Designing a minibinder against a Bacteroidales response regulator receiver protein

The starting design was an 80-residue minibinder with two helices, set against a response regulator receiver protein from Bacteroidales. Nothing was measured in a lab: every structure and every effect described here was computed.

Target sequence: MGDVIDDRPLILVAEDNASNYLLIEILLKHTYRLIHAQNGREAVAFFQSHHPQLILMDIKMPEMNGYEATSEIRKSSADIPIIAVTAYAFTEDEKRILENGFNGYLSKPIKAQTLLQKIKEFLN

Starting binder sequence: QEEEDEEELSFEEEIELLKELLQELQGLLDKMQRKLKKIARNDSKGQRKAKKRIKNDADQFQEVLDELEEELEELEEEEQ

The two are predicted to dock like this:
Amino acid sequence: MGDVIDDRPLILVAEDNASNYLLIEILLKHTYRLIHAQNGREAVAFFQSHHPQLILMDIKMPEMNGYEATSEIRKSSADIPIIAVTAYAFTEDEKRILENGFNGYLSKPIKAQTLLQKIKEFLN
Amino acid sequence: QEEEDEEELSFEEEIELLKELLQELQGLLDKMQRKLKKIARNDSKGQRKAKKRIKNDADQFQEVLDELEEELEELEEEEQ
């Protein structure tokens, strides 16, 4: 069966660390379709070509960071949920994140229940 | 498909999913731990950065594995 309809939501995961992506993939792949961007430039390109329904955007990535990628995506979509993934969850980082086009955030290390709950919050 | 297929997973389906996730995580964690032991036996100074990175990754996987084990235990208690 080559083209079985898979209507699960498509999530774009922008993450440059292979182990972090693998963890996210294991947690999400049974519930969602995933596409992996290894940097912010790929995240913008894959957003444009695959039309995901939600983006998990690591803030710290080489070439184009999560702030820059989000700024580019917001030029063409005000509505797509973008959840920042960051190693730093201090109050100033949270304010900066929410003021820069993100809809929410997750801190590293990622907790499975928190990740799943946050995604459901924006896809429901 | 006349039932409410749009609904969330049943308790039984959630339990089976968690068991699959735990198996996948444990397998990857085992591979990381074997690689970490191999690097330690070589005791090469040039591998110190790789050792630290793998250890940090394994610690993260272990934390998520522990979390999922707790969630599985809670779901199995609710099933009874």

On the binder's first helix, Leu21, Glu24, Leu25 and Leu28 gathered around target Ile26. Binder Glu24 also formed a salt bridge with target Lys29, and binder Leu17 rested on target His30. On the second helix, Asp57, Phe61 and Val64 ran along target Ser19, Leu23 and Leu27, while binder Glu67 and Leu68 met the start of another target helix at Ala112.

1. The first variant was L21F, which changed a binder leucine lying against target Ile26. It was predicted to bind far more weakly than the starting design, and no reliable bound arrangement emerged. Phenylalanine is hydrophobic like leucine, so the likely difficulty was the size and shape of its rigid ring.

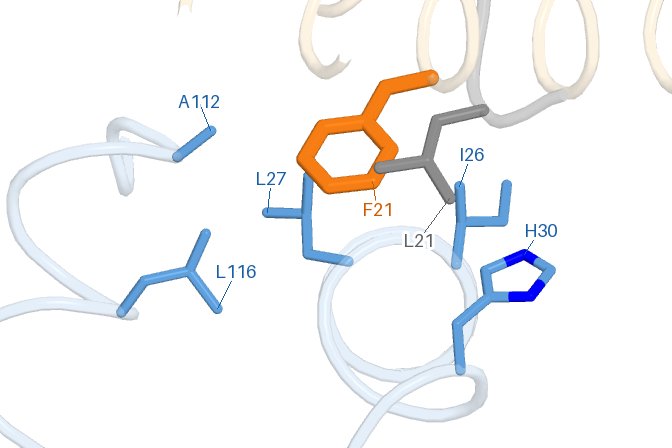
L21F near target Ile26, Leu27 and His30, with the old side chain in gray, the new one in orange and target residues in blue. These views use one predicted model apiece and draw its polar contacts as dashes; some don't hold up in repeat predictions, and the text doesn't count them.

2. Consider E24P/E67M. Binder Glu24 had paired with target Lys29, and binder Glu67 had hydrogen-bonded to the backbone of target Ala112 and Gln113. Predicted affinity fell sharply, and the binder could not be placed with confidence. Proline tends to break helices and methionine is a poor hydrogen-bond partner, so either could have been responsible.

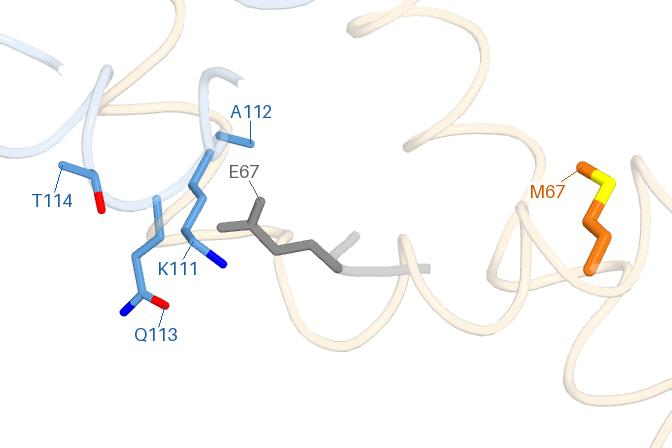
E67M laid onto the earlier design's pose, beside target Lys111, Ala112 and Gln113.

3. L68F replaced the second-helix leucine that touched target Ala112. Think of it as a large downgrade to predicted binding. With no dependable model of the complex, the cause was uncertain, but there may have been too little room for a ring so near the target's backbone.

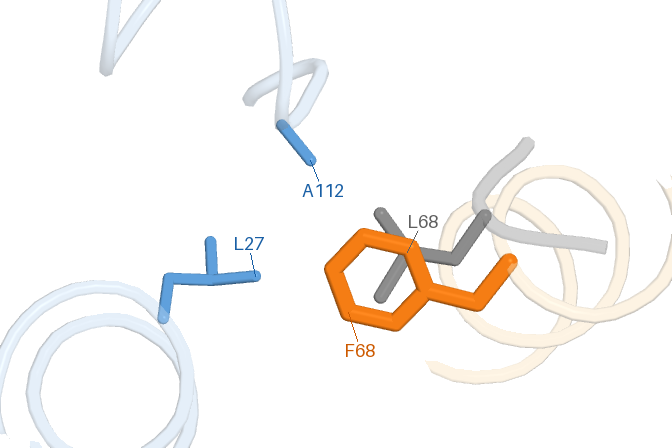
L68F with target Leu27 and Ala112.

4. E24Y/F61W put tyrosine in place of the binder's partner for target Lys29, and enlarged the ring lying on target Ser19 and Leu23. This binder was expected to bind much more weakly than the starting design, and its position was unresolved. A lost charge pair, an oversized tryptophan or both could account for that.

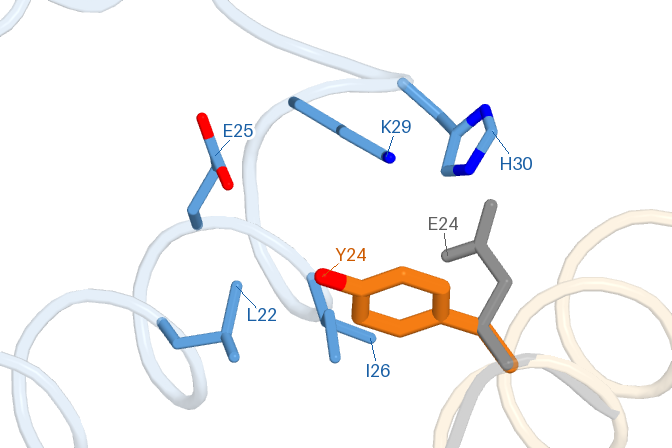
E24Y overlaid on the earlier design's pose, near target Ile26, Lys29 and His30.

5. Take Q60E, at a binder glutamine that only grazed target Asn20 and Pro109. Computed affinity dropped steeply, leaving no trustworthy pose. Glutamate has nearly the shape of glutamine, which suggested that this spot tolerated a negative charge poorly or needed a hydrogen-bond donor.

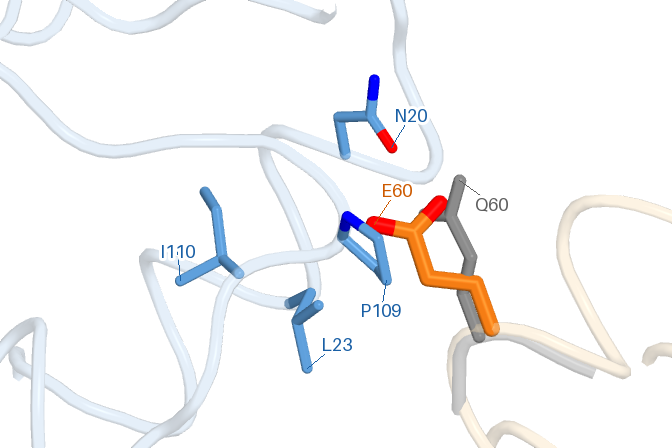
Q60E among target Asn20, Leu23, Pro109 and Ile110.

6. E24S/V64I shortened the binder residue that reached target Ile26 and Lys29, and added a carbon to the valine sitting on target Leu23 and Leu27. The pair amounted to a major predicted downgrade, with no convincing placement on the target. Serine could not have kept the salt bridge, although crowding by isoleucine may also have mattered.

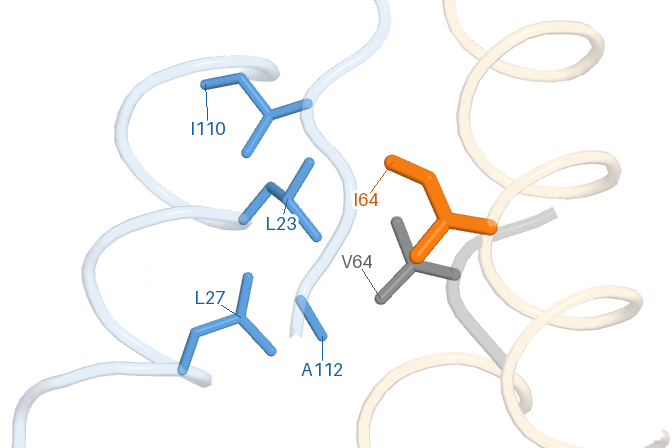
V64I with target Leu23, Leu27, Ile110 and Ala112.

7. Next came E2L/Q60H. Binder Glu2 lay in a loop with no lasting target contact, and binder Gln60 skimmed target Asn20 and Pro109. This variant was predicted to bind more strongly than the starting design and became the best design so far, with both substitutions carried forward. His60 nestled against target Leu23, Pro109 and Ile110 and hydrogen-bonded to the Ile110 backbone, while binder Glu24 gained a hydrogen bond to target His30. Binder Leu2 stayed out of the interface, so histidine was the likelier contributor, though it was never tried alone.

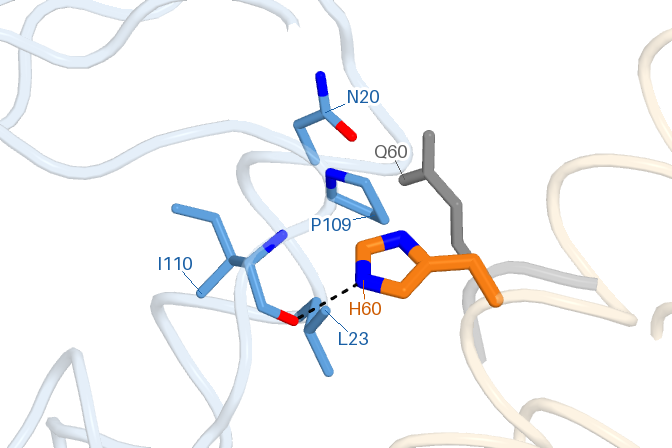
Q60H among target Asn20, Leu23, Pro109 and Ile110.

8. Consider E20D/L21F, made on that new background, where binder Glu20 leaned on target His30 and binder Leu21 on target Ile26. Relative to the best design so far, predicted affinity was greatly lowered, and no clear binding mode appeared. L21F had done the same alone, so little could be learned about the shorter aspartate.

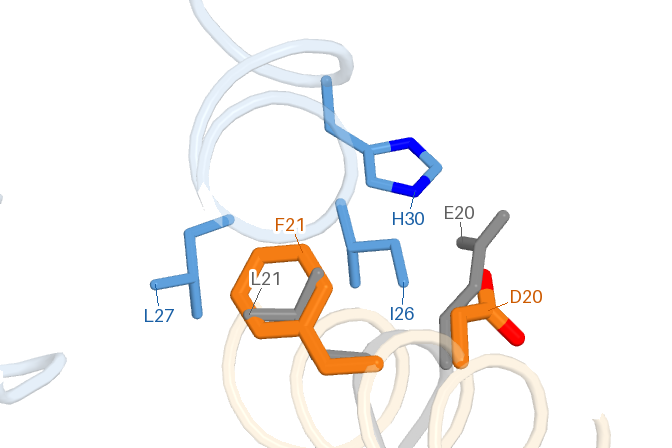
E20D/L21F beside target Ile26, Leu27 and His30.

9. E6M/L17F changed a binder loop glutamate with no stable target contact and the leucine resting on target His30. It was a downgrade to modelled binding. Met6 found no partner and Phe17 still met target His30, but binder Leu28 lost touch with target Ile26. The larger ring may have nudged the first helix out of position.

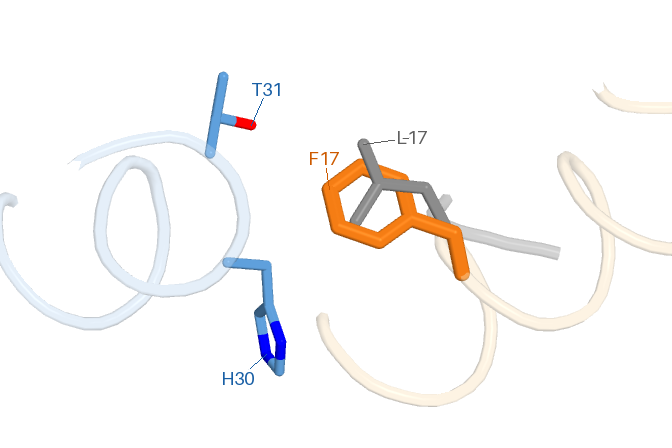
L17F next to target His30 and Thr31.

10. F61M exchanged the binder ring covering target Ser19 and Leu23 for a flexible chain. This binder was predicted to bind far more weakly than the best design so far. Met61 reached target Leu23 but no longer Ser19, and binder Asp57 lost its hydrogen bond to that serine. The broad ring probably both covered the surface and steadied its neighbors.

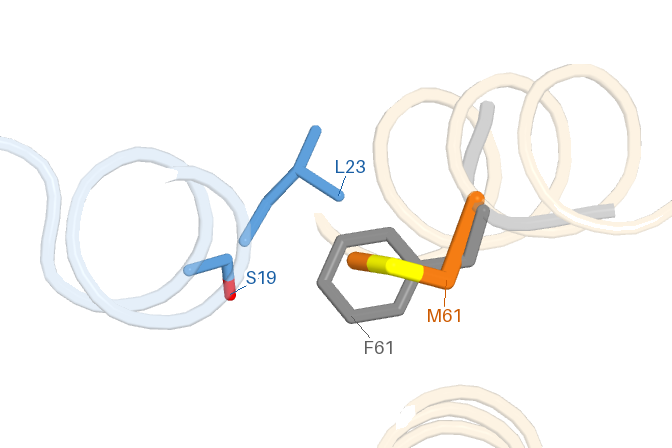
F61M against target Ser19 and Leu23.

11. Take E24Q/E67Y. Binder Glu24 had engaged target Ile26, Lys29 and His30, while binder Glu67 lay along target Lys111 to Gln113, making backbone hydrogen bonds. Expected affinity was much lower, and the complex could not be modelled reliably. Glutamine cannot form a salt bridge, and tyrosine probably suited the start of a helix, with its exposed backbone NH groups, less well than a carboxylate did. The two effects could not be separated.

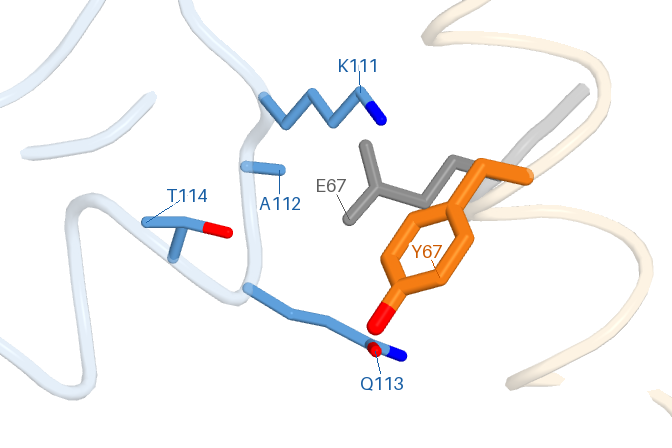
E67Y laid onto the earlier design's pose, near target Lys111, Ala112, Gln113 and Thr114.

12. L21R/L68K gave positive charges to the binder positions touching target Ile26 and Ala112, respectively. Think of this as a severe downgrade to predicted binding. No credible pose remained, plausibly because burying charged groups against nonpolar residues strips them of water without offering a partner in return.

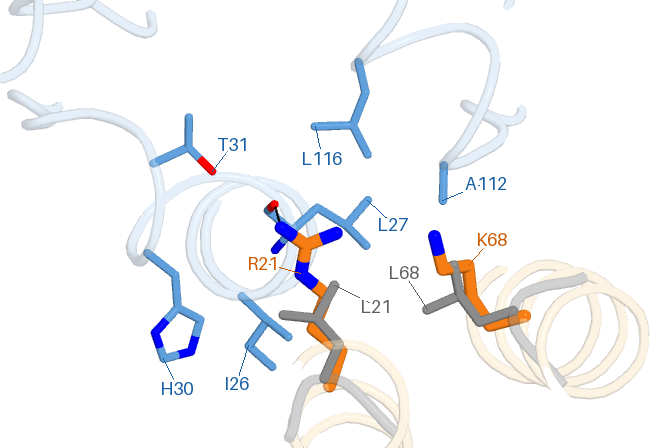
L21R/L68K with target Ile26, Leu27, His30 and Ala112.

13. H60Y/V64Y replaced two binder residues on target Leu23, of which His60 also held target Pro109 and Ile110. The variant was computed to bind much more weakly than the best design so far. New hydrogen bonds did form: Tyr60 to target Asn20, Tyr64 to the backbone of target Ile110 and Ala112, and binder Glu14 to target Gln113. However, the binder shifted, taking its Leu17 and Glu20 off target His30 and its Leu28 off target Ile26. The bulky rings seemed to gain local contacts at the expense of the overall fit.

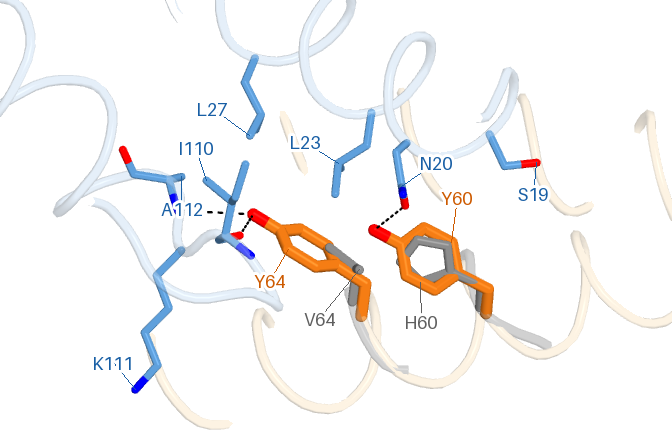
H60Y/V64Y with the old binder laid onto the new pose, near target Asn20, Leu23, Ile110 and Ala112.

14. Consider L21F/R53L, which altered the binder leucine on target Ile26 and an arginine that just brushed target Asn17. Predicted affinity was far lower, with no well-defined complex. This matched the earlier variants containing Phe21, so the ring was a sufficient explanation and the effect of R53L stayed unknown.

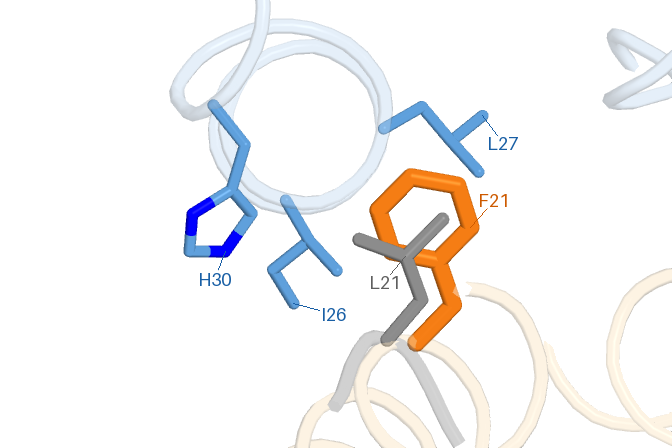
L21F beside target Ile26, Leu27 and His30.

15. L21M/E67V changed the same leucine on target Ile26, along with the glutamate bonded to the backbone of target Ala112 and Gln113. It came out as a predicted downgrade. Met21 touched both Ile26 and Leu27 of the target, but Val67 made no lasting contact, and binder Glu24 lost its hydrogen bond to target His30. The missing polar contacts probably outweighed any added packing.

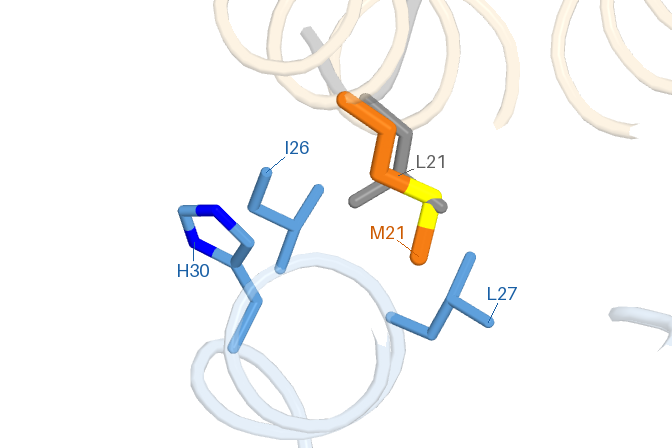
L21M beside target Ile26, Leu27 and His30.

16. L17Q/D57E made the binder residue on target His30 polar and lengthened the aspartate hydrogen-bonded to target Ser19. This binder was expected to bind more weakly than the best design so far. Glu57 kept that bond and added one to target Asn17, whereas Gln17 only skimmed target His30 and Thr31. Losing the leucine's packing may have cost more than the extra hydrogen bond returned.

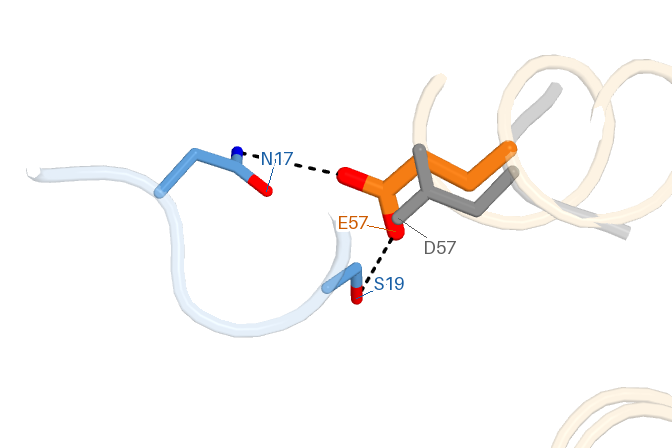
D57E with target Asn17 and Ser19.

17. Take L28H, at a first-helix leucine that by now touched target Leu22 and Ile26. Predicted affinity was raised, and this variant became the best design so far. His28 kept both contacts, and binder Phe61 gained one with target Leu22. A flat, partly polar ring may have suited the edge of this hydrophobic patch and let the neighboring helix settle closer.

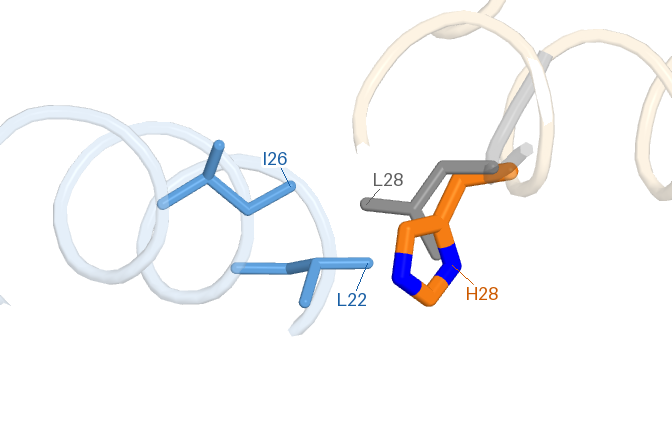
L28H against target Leu22 and Ile26.

18. E24K/E63D reversed the charge of the binder residue contacting target Ile26, Lys29 and His30, and shortened a glutamate that scarcely reached target Pro109. Think of it as a large downgrade to computed binding. Lys24 still lay on target Ile26, but the salt bridge and hydrogen bond were gone and its positive charge sat close to target Lys29. Repulsion was the natural suspect, although binder Asp63 also lost its faint contact.

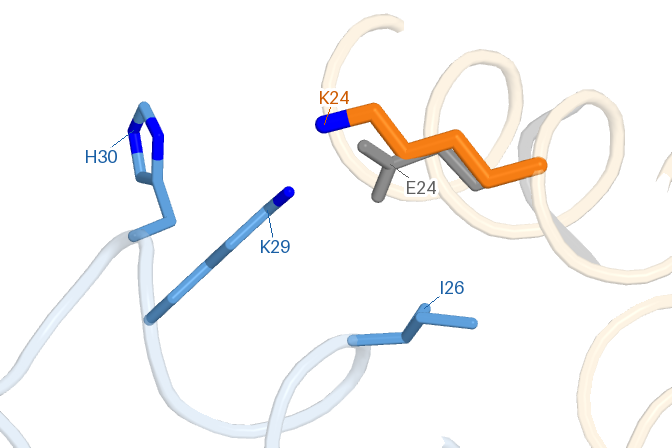
E24K with target Ile26, Lys29 and His30.

19. L21I/E74R swapped the binder leucine on target Ile26 for its isomer and reversed the charge of a second-helix residue with no persistent target contact. This binder was predicted to bind more strongly than the best design so far, and both substitutions were kept. Ile21 only lightly touched target Ile26, Leu27 and His30, and Arg74 found no steady partner. The contacts did not explain the gain or show which substitution produced it.

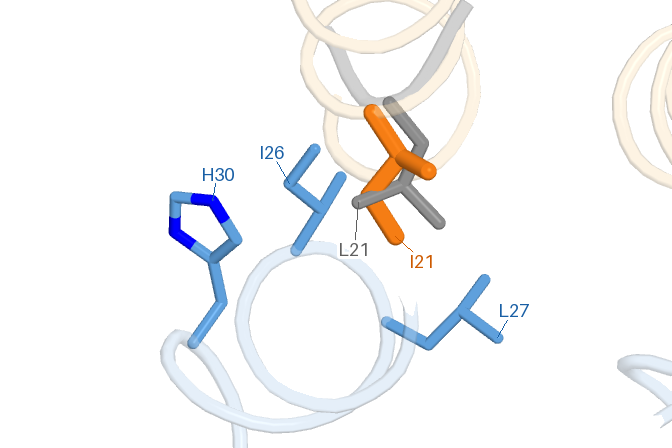
L21I beside target Ile26, Leu27 and His30.

The best design overall came from variant 19 and carried E2L/L21I/L28H/Q60H/E74R. It was predicted to bind far more strongly than the starting design, through a confidently modelled interface.

Final binder sequence: QLEEDEEELSFEEEIELLKEILQELQGHLDKMQRKLKKIARNDSKGQRKAKKRIKNDADHFQEVLDELEEELERLEEEEQ

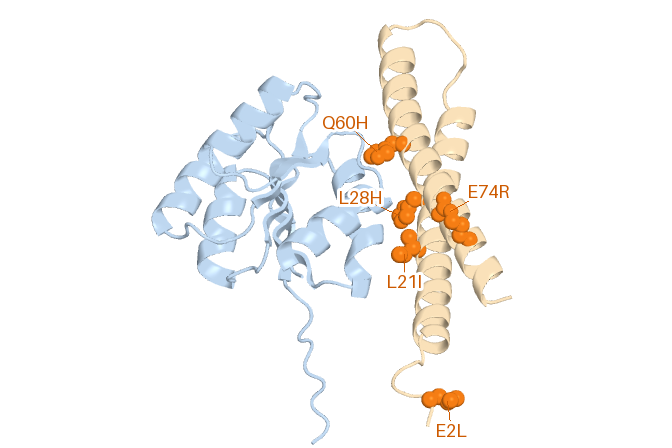
The whole final complex, with the target in pale blue, the binder in pale orange and the side chains that differ from the start as orange spheres.

The predictions favored a binder that covered the target's hydrophobic Leu22, Leu23, Ile26 and Leu27 with closely fitting side chains. On the binder, that meant phenylalanine at 61, histidine at 28 and moderately sized aliphatic residues at 21, 25 and 64, flanked by Leu17 on target His30 and Leu68 on target Ala112.

They also favored three polar anchors on the binder: Glu24 for target Lys29 and His30, His60 for the backbone of target Ile110, and Glu67 for the backbone of target Ala112 and Gln113. The case for each rested on modelled contacts and paired substitutions, so their separate contributions remained uncertain.

The clearest things to avoid, each predicted to weaken binding greatly on its own, were phenylalanine at binder position 21 or 68, glutamate at 60 and methionine at 61. Paired substitutions also argued against giving up the glutamates at 24 and 67, replacing Leu17, placing positive charges at 21, 24 or 68, and putting tyrosines at both 60 and 64. Extra hydrogen bonds did not improve predicted binding when they came with a loss of packing along the binder's first helix.